# Design review: an antibody Fv against 2-amino-thiazoline-4-carboxylic acid hydrolase

The starting design was an antibody Fv set against a largely helical face, with adjoining strands, of 2-amino-thiazoline-4-carboxylic acid hydrolase from Alphaproteobacteria.

Target: MNVLEDYMVDPRLSLLDKTRIQAQVLVPVLRALRVELGKEKADAIVKQALRDWSKQLFADVGGRVEGSARRKWAAMHTALADVTEREVKVEMRRHDKEALEFDVTHCRFAEFFRALGEPELGALLVCATDFDIVAAGGSEVSLSRDQTLMQGAPSCTFRYAFAPRS

Starting design: VH: QVQLVQSGAEVKKPGASVKVSCKASGYTFTKYYIHWVRQAPGQGLEWMGYIDPEKGTTKYNEKFKGKATMTSDTSASTAYMELSSLRSDDTAVYYCARSETTPYGELDYWGQGTTVTVSS VL: DIVMTQSPSTLSASVGDRVTITCKASQSYYRTVAWYQQKPGKAPKLLISDTFDLHSGVPSRFSGSGSGTEFTLTISSLQPDDFATYFCQQSKRGVITFGQGTKLEIK

Predicted structure:
Amino acid sequence: MNVLEDYMVDPRLSLLDKTRIQAQVLVPVLRALRVELGKEKADAIVKQALRDWSKQLFADVGGRVEGSARRKWAAMHTALADVTEREVKVEMRRHDKEALEFDVTHCRFAEFFRALGEPELGALLVCATDFDIVAAGGSEVSLSRDQTLMQGAPSCTFRYAFAPRS
Amino acid sequence: QVQLVQSGAEVKKPGASVKVSCKASGYTFTKYYIHWVRQAPGQGLEWMGYIDPEKGTTKYNEKFKGKATMTSDTSASTAYMELSSLRSDDTAVYYCARSETTPYGELDYWGQGTTVTVSS
Amino acid sequence: DIVMTQSPSTLSASVGDRVTITCKASQSYYRTVAWYQQKPGKAPKLLISDTFDLHSGVPSRFSGSGSGTEFTLTISSLQPDDFATYFCQQSKRGVITFGQGTKLEIK
């Protein structure tokens, strides 16, 4: 069973397809708000709303997974990997009891949002959710990511650290 | 104490059906999946599918679609697997095993196995 | 689909030896492996979950490791009780695949 099942409204749509549909609605709204309120205020309102929505979504998903915080994170991370495997290319760097480290060298989400001219929106809808999954897994897992393809870097540098297991 | 107890050995002729049972105890039956795994004589382990006893939903290995039918009875804490149109190459030991509902599919407790022999 | 290849198929060793069994699998960027021990006429037993974690009651001489597409089960000092067949296992999208098994025999 894929723990992201509720997140995938229609199983015939890829996560990328869903994200494109979300952007088609959000971009005109965001641009209208920028005209009315100015860019800084409009972007702050949209950022807060999307961050709250995503945090609650993954808190709810994590609440349906049994087990330790590490196992909750692993279930959500594995489910996400399953639904994005055709959309990203990954180079593994390290995987042991203390760490999971890899680089994303190609990402169709970054391609889309950068071509759309809205990489900041893409970072909110896509890239930031990786931290929401960690937060839903609790204090046993932390994520450091110093650069992303969405921000124009040559790769996304994922560096997960795991607390010692009991 | 978690325990999975399977029905006894079966000898069948080609074309017949068999229904193997797996009675669970020592845990909340509806909170765990029940998987079925076969092992032909001298061979390795082959995953057949699972049932979610809470929802009644199943997932099958494609190889066994149309061959195996997995059901459960939550009031009896029992899972079932029925094999239809038996052939001699269905001769195997059939295990039930449980997993948490996580994506790992780790099979932490196993039944003792049920030998099904299909003789021509 | 996941393809799991164990090596070696048969391993002969003596009590006290350090033994390593390898399982190769196709992998995107995160998968875990479980390891099982099976003795003749018995059901398999879970040894290792989540690539690294000993299942309850498993002796500390067993350990798991892995990175990328290669995963190992190590027995640091082989005991008589450890002569058995060992299987690795992965899952993807709810589908479980076992390696073909490694038979560990007394030398």
């Amino acid at each position: 069973m894929n723990v992201l099942e509720d997140y995938m409204v229609d199983p015939r749509l890829s996560l990328l397809d869903k994200t494109r549909i979300q952007a088609q609605v959000l971009v005109p709204v965001l641009r209208a708000l920028r005209v009315e309120l100015g860019k800084e205020k409009a972007d702050a309102i949209v950022k807060q709303a999307l961050r709250d929505w995503s945090k609650q979504l993954f808190a709810d998903v994590g609440g349906r997974v049994e087990g330790s915080a590490r196992r909750k994170w692993a279930a959500m991370h594995t489910a996400l990997a399953d639904v994005t495997e055709r959309e990203v290319k990954v180079e593994m760097r390290r995987h042991d009891k203390e760490a999971l480290e890899f680089d994303v060298t190609h990402c169709r989400f970054a391609e889309f949002f950068r071509a759309l001219g809205e990489p900041e929106l893409g970072a909110l809808l896509v890239c930031a959710t990786d931290f929401d999954i960690v937060a839903a897994g609790g204090s046993e897992v932390s994520l450091s990511r110093d650069q992303t393809l969405m921000q124009g870097a040559p790769s996304c540098t994922f560096r997960y650290a795991f607390a010692p297991r009991s | 104490q978690v325990q999975l107890v399977q029905s006894g050995a079966e000898v069948k002729k080609p074309g017949a059906s068999v229904k193997v049972s797996c009675k669970a105890s020592g845990y909340t039956f509806t909170k765990y999946y029940i998987h079925w795994v076969r092992q032909a004589p001298g061979q390795g382990l082959e995953w057949m599918g699972y049932i979610d006893p809470e929802k009644g939903t199943t997932k099958y290995n494609e190889k066994f679609k149309g061959k195996a039918t997995m059901t459960s009875d939550t009031s009896a804490s029992t899972a079932y697997m029925e094999l239809s149109s038996l052939r001699s190459d269905d001769t195997a030991v059939y295990y039930c095993a449980r997993s948490e509902t996580t994506p790992y599919g780790e099979l932490d407790y196993w039944g003792q196995g049920t030998t099904v022999t299909v003789s021509s | 689909d996941i393809v799991m290849t164990q090596s070696p198929s048969t391993l002969s060793a003596s009590v006290g030896d350090r033994v390593t069994i390898t399982c190769k699998a196709s992998q995107s960027y995160y998968r875990t492996v479980a390891w099982y021990q099976q003795k003749p006429g018995k059901a398999p037993k879970l040894l290792i979950s989540d690539t690294f974690d000993l299942h309850s009651g498993v002796p500390s001489r067993f350990s798991g490791s892995g990175s990328g597409t290669e995963f190992t089960l190590t027995i640091s000092s082989l005991q008589p009780d450890d002569f058995a067949t060992y299987f690795c296992q992965q899952s993807k999208r709810g589908v479980i695949t076992f390696g073909q098994g490694t038979k560990l025999e007394i030398k």

Binder residues carry H: (heavy) or L: (light) and are numbered sequentially along each chain; target residues have no prefix.

In CDR-L1, L:Y29 lay against A81, V88, V90 and F102 and hydrogen-bonded to T84 and the A81 backbone, while L:Y30 met W73, H77, H95 and L100. CDR-H3 covered R71, A74, A75 and T78. Salt bridges joined L:D50 and L:D53 to R165, L:R31 to D82, and L:K92 and L:R93 to E85.

All structures and binding changes here came from a model's predictions, not from measurement.

## L:Y29->M/L:D53->Y

L:Y29->M/L:D53->Y reduced predicted binding relative to the start. Methionine kept only the V90 contact and lost both of tyrosine's hydrogen bonds. In CDR-L2, L:Y53 gained hydrogen bonds to R70 and the K97 backbone but gave up the R165 salt bridge. Either loss could have outweighed the gains.

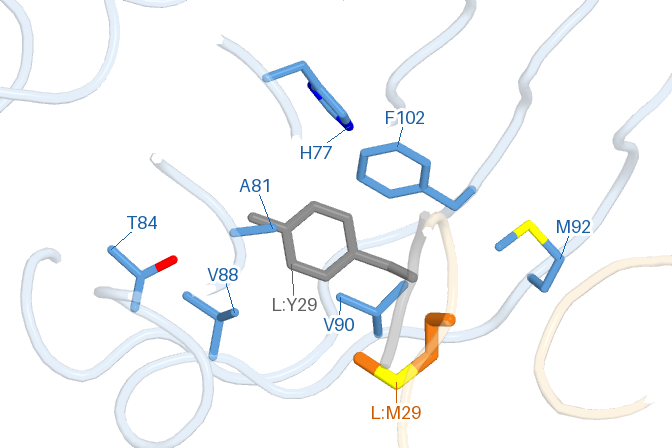
L:Y29->M near A81, T84, V90 and F102, with the old side chain gray, the new one orange and target residues blue. The close-ups each come from a single predicted structure, whose polar contacts are dashed; the discussion ignores those that don't recur across predictions.

## L:Y29->H/L:R93->N

The L:Y29->H/L:R93->N variant underperformed the start in silico. Histidine rested against E85 instead of the nonpolar patch, and L:N93 in CDR-L3 held D82 but lost the E85 salt bridge. Both replacements of L:Y29 suggested that the patch suited a large ring with a hydroxyl, though neither was tested alone.

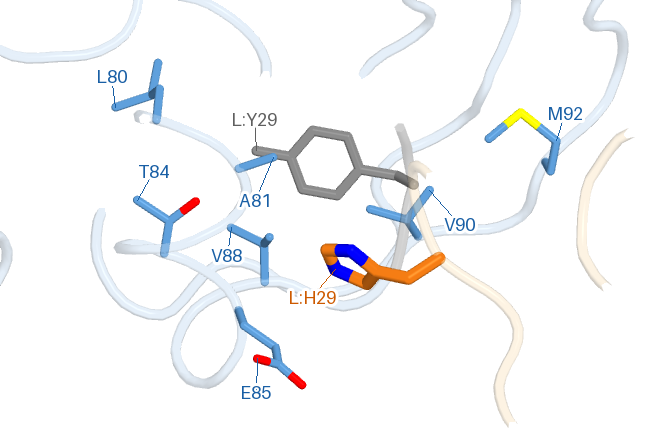
L:Y29->H with A81, T84, E85, V88 and V90.

## H:Y50->M/H:K55->W

Predicted binding was greatly reduced by H:Y50->M/H:K55->W. In CDR-H2, H:Y50 had only grazed M1, and H:K55 had no steady partner. The model could not place the variant reliably, and the old contacts did not explain the drop.

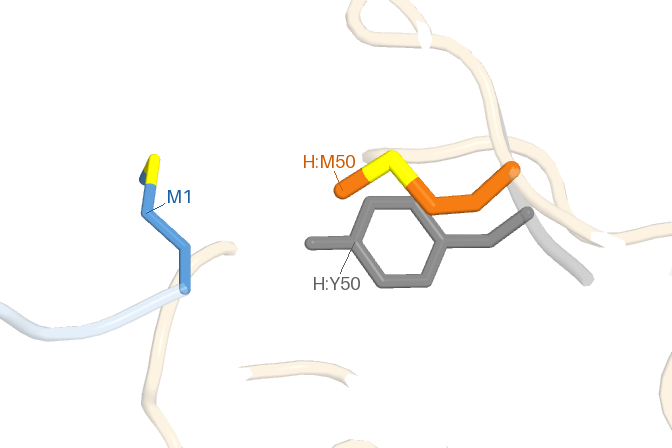
H:Y50->M beside M1 of the target.

## H:T102->S/H:Y104->T

H:T102->S/H:Y104->T outperformed the start in silico and became the working design. In CDR-H3, H:S102 exchanged a hydrogen bond to R71 for contact with V65, and H:T104 touched T78 where tyrosine had met R71 and A74. Nearby, H:T101 gained a hydrogen bond to the R64 backbone. Smaller side chains may have let the loop settle better on the helices, but neither substitution was isolated.

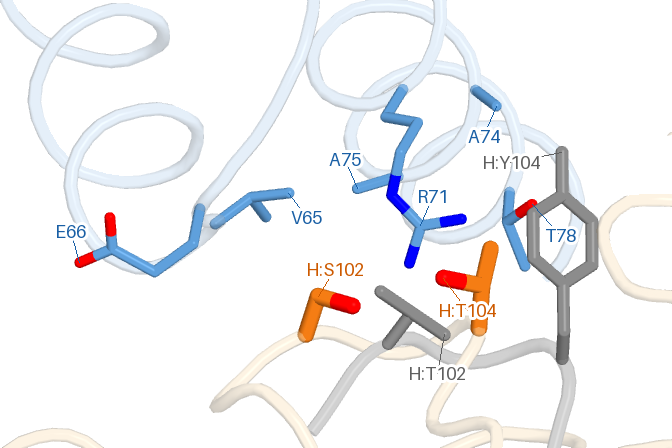
H:T102->S/H:Y104->T among V65, R71, A74 and T78.

## H:T104->I/L:R93->K

With H:T104->I/L:R93->K, predicted binding improved, and both substitutions were carried forward. The contact at H:104 shifted from T78 to A74 and A75, whose methyl groups offered a plausible seat for nonpolar isoleucine. L:K93 stayed against D82 and kept its own backbone hydrogen bond there, while losing arginine's bond to the D82 backbone.

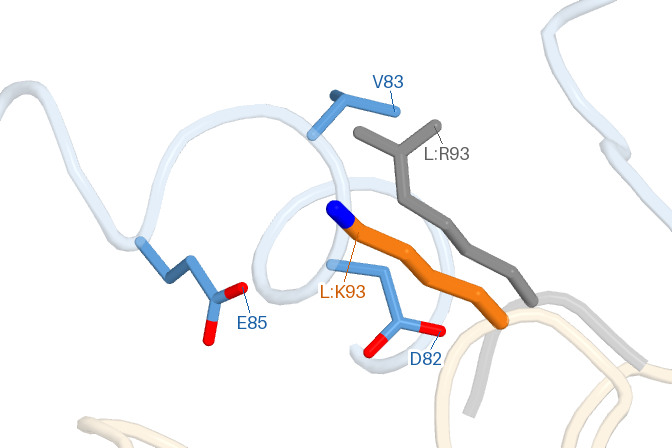
L:R93->K alongside D82, V83 and E85.

## H:K31->R/L:D53->K

H:K31->R/L:D53->K underperformed the working design in silico by a wide margin. H:K31 in CDR-H1 had formed a salt bridge with E66, and L:D53 one with R165; the variant yielded no dependable binding geometry. Arginine conserved the charge at H:31, so a positive lysine facing R165 was the likelier, though unproven, cause.

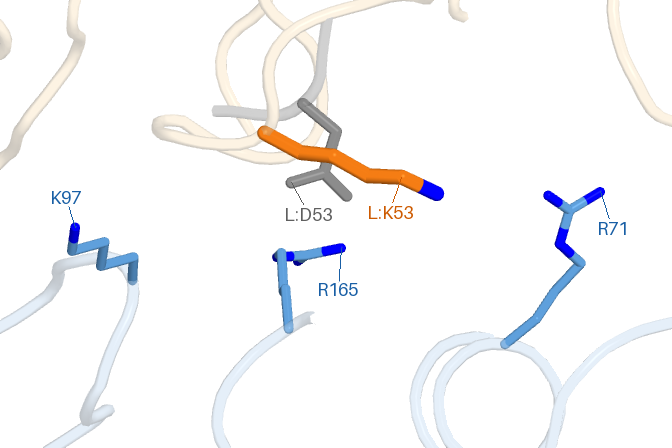
L:D53->K with R71, K97 and R165.

## H:K55->Y/L:S49->T

Predicted binding was essentially unchanged by H:K55->Y/L:S49->T, and the working design stood. Tyrosine removed a positive charge near R64 but only brushed N2. Framework position L:49 skimmed R71 as either serine or threonine, consistent with a peripheral role.

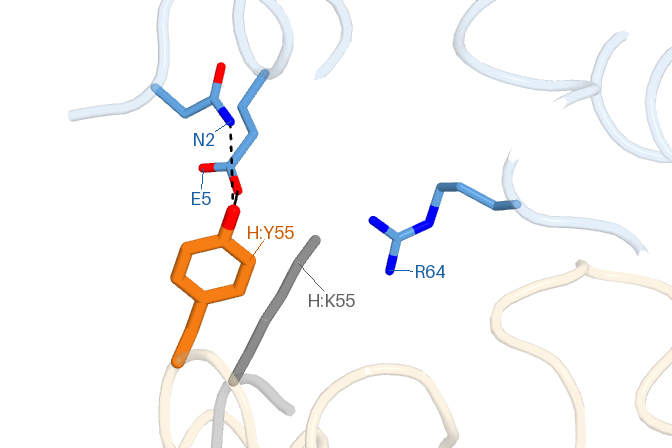
H:K55->Y near N2, E5 and R64.

## L:R31->S/L:F52->Y

L:R31->S/L:F52->Y sharply reduced predicted binding. L:R31 had by then only glancing contact with D82 and H95, and serine retained just the latter. L:F52 had lain across H95, D96 and K97, whereas tyrosine exchanged H95 for R165. L:K93 also came near the like-charged R86. These shifts may have contributed, but seemed modest for so large a loss.

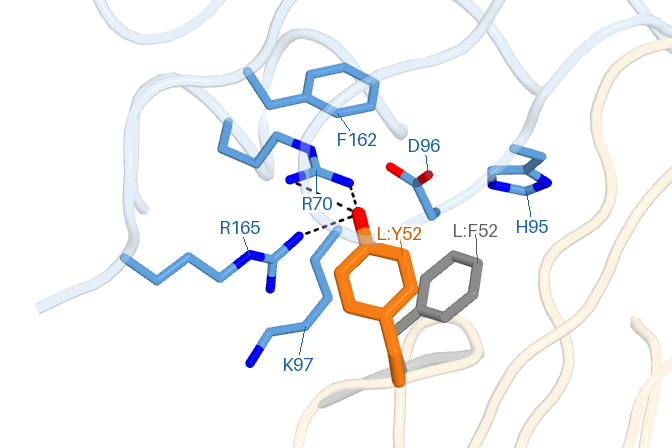
L:F52->Y with H95, D96, K97 and R165.

## H:S102->Y/L:D50->Q

In silico, H:S102->Y/L:D50->Q underperformed. H:S102 had rested on A75 in the working design, but tyrosine found no stable partner. Neutral L:Q50 lost aspartate's salt bridges to R70 and R165 and only skimmed R71 and A74. Excess bulk, lost charge pairing or both could have been responsible.

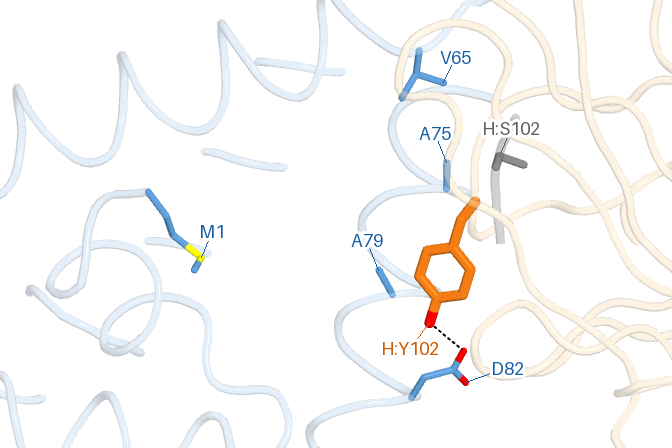
H:S102->Y near V65, A75 and A79.

## H:Y33->F/L:F52->N

H:Y33->F/L:F52->N reduced predicted binding. Removing the H:Y33 hydroxyl in CDR-H1 cost a faint contact with R64. The small, polar L:N52 kept K97 but let go of H95 and D96, suggesting that a ring was needed to span this stretch.

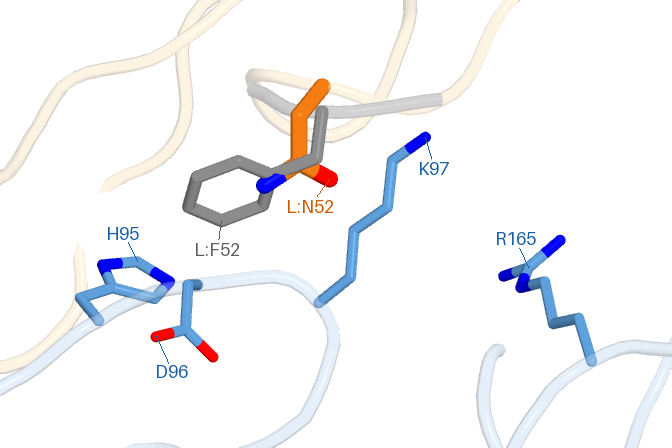
L:F52->N beside H95, D96 and K97.

## H:P103->Q/L:F52->N

The H:P103->Q/L:F52->N variant also underperformed in silico. Glutamine retained proline's contacts with A75 and A79, lost T78, and added V3 and a hydrogen bond to the M1 backbone. L:N52 again held only K97. Its recurrence cast suspicion on the missing phenylalanine, leaving glutamine's own effect unknown.

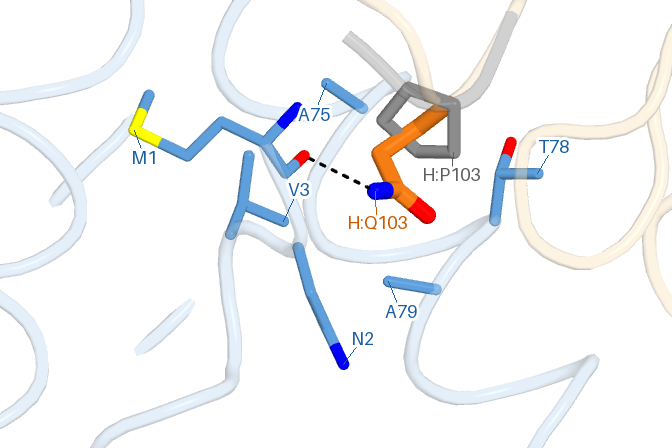
H:P103->Q among M1, V3, A75, T78 and A79.

## H:S102->I/H:E106->S

Predicted binding was much reduced with H:S102->I/H:E106->S. Isoleucine met V61 and V65 rather than A75, and H:S106 lost glutamate's salt bridge to R71. H:I104 also left A74 and A75, and L:D50 parted from R70. A bulkier residue or a missing charged anchor may have unseated CDR-H3.

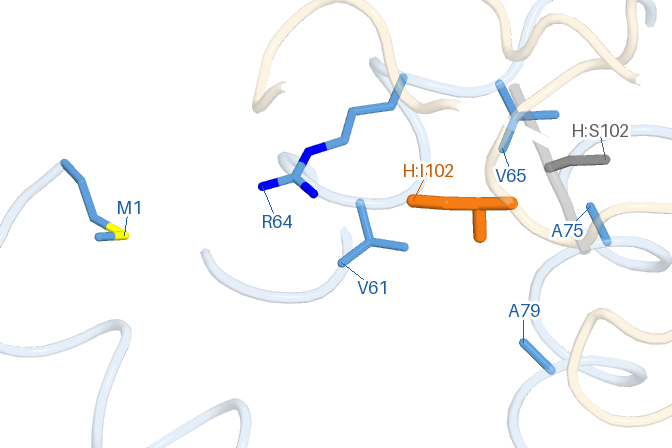
H:S102->I with V61, V65 and A75.

## H:K55->E/H:E106->D

H:K55->E/H:E106->D heavily underperformed in silico. H:E55 removed the like charge near R64 without gaining a steady partner. H:D106 still bridged to R71, but H:P103 lost T78 and L:D50 lost R70. The shorter acid may have held R71 at the expense of neighboring contacts, although the charge reversal could also have mattered.

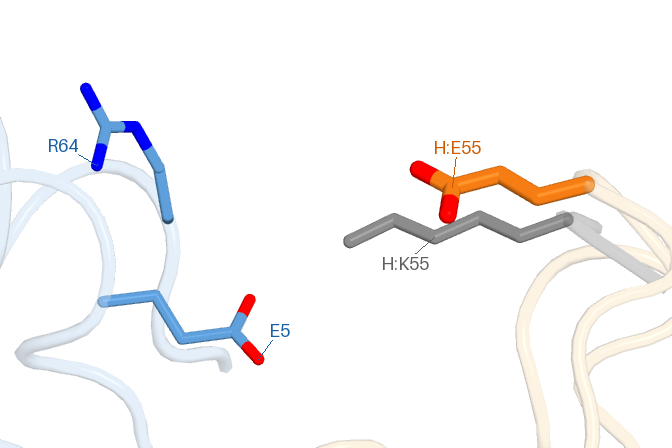
H:K55->E near E5 and R64.

## H:T101->P/L:K92->R

H:T101->P/L:K92->R improved predicted binding and entered the working design. Proline lay against R64 in place of threonine's hydrogen bond to its backbone, and may have stiffened CDR-H3. L:R92 preserved the E85 salt bridge and added close contact with that residue, despite nearing positive R86. H:E54 gained contact with R64 and L:S28 a hydrogen bond to E85, while H:P103 lost A75. The two substitutions' contributions could not be separated.

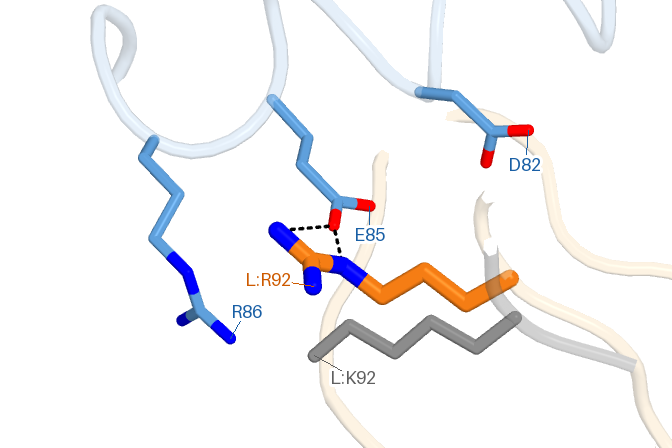
L:K92->R alongside D82, E85 and R86.

## H:T101->P/H:T102->S/H:Y104->I/L:K92->R/L:R93->K

This combination was the best design overall. It far outperformed the start in silico, with a confidently predicted interface.

Final design: VH: QVQLVQSGAEVKKPGASVKVSCKASGYTFTKYYIHWVRQAPGQGLEWMGYIDPEKGTTKYNEKFKGKATMTSDTSASTAYMELSSLRSDDTAVYYCARSEPSPIGELDYWGQGTTVTVSS VL: DIVMTQSPSTLSASVGDRVTITCKASQSYYRTVAWYQQKPGKAPKLLISDTFDLHSGVPSRFSGSGSGTEFTLTISSLQPDDFATYFCQQSRKGVITFGQGTKLEIK

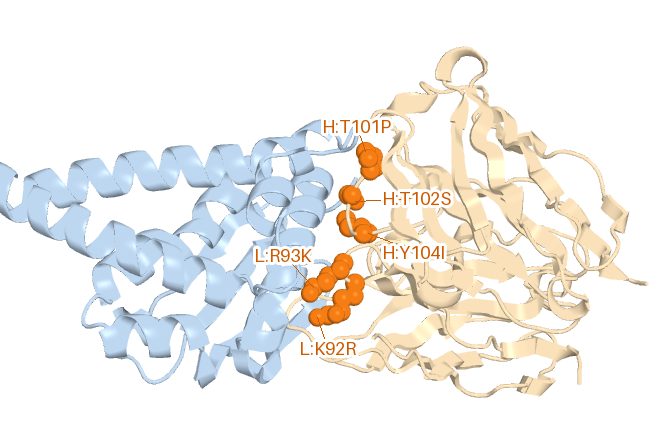
The final complex, with the target pale blue, the binder pale orange and side chains that differ from the start as orange spheres.

The predictions favored light-chain aromatics: L:Y29 on the A81, V88, V90 and F102 patch, L:Y30 (never varied) beside W73 and H77, and L:F52 across H95 to K97. In CDR-H3 they favored compact side chains, with H:P101 at R64, a small serine at H:102, H:P103 on T78 and A79, and aliphatic H:I104 over A74 and A75.

Complementary charges surrounded these contacts. L:D50 paired with R70 and R165, L:D53 with R165, H:E100 and H:E106 with R71, and H:D52 and H:E54 with R64. Among the basic residues, L:R31 and L:R92 paired with E85, H:K31 with E66 and H:K55 with E5, while L:K93 lay against D82.

Since every variant paired two substitutions, single-position lessons remained inferences. Within that limit, the predictions argued against replacing L:Y29 or L:F52, removing the CDR-L2 acids, putting bulk at H:102, and shortening or neutralizing H:E106. They also counseled caution at lightly contacting positions such as H:Y50 and L:R31, where substitutions accompanied large predicted losses.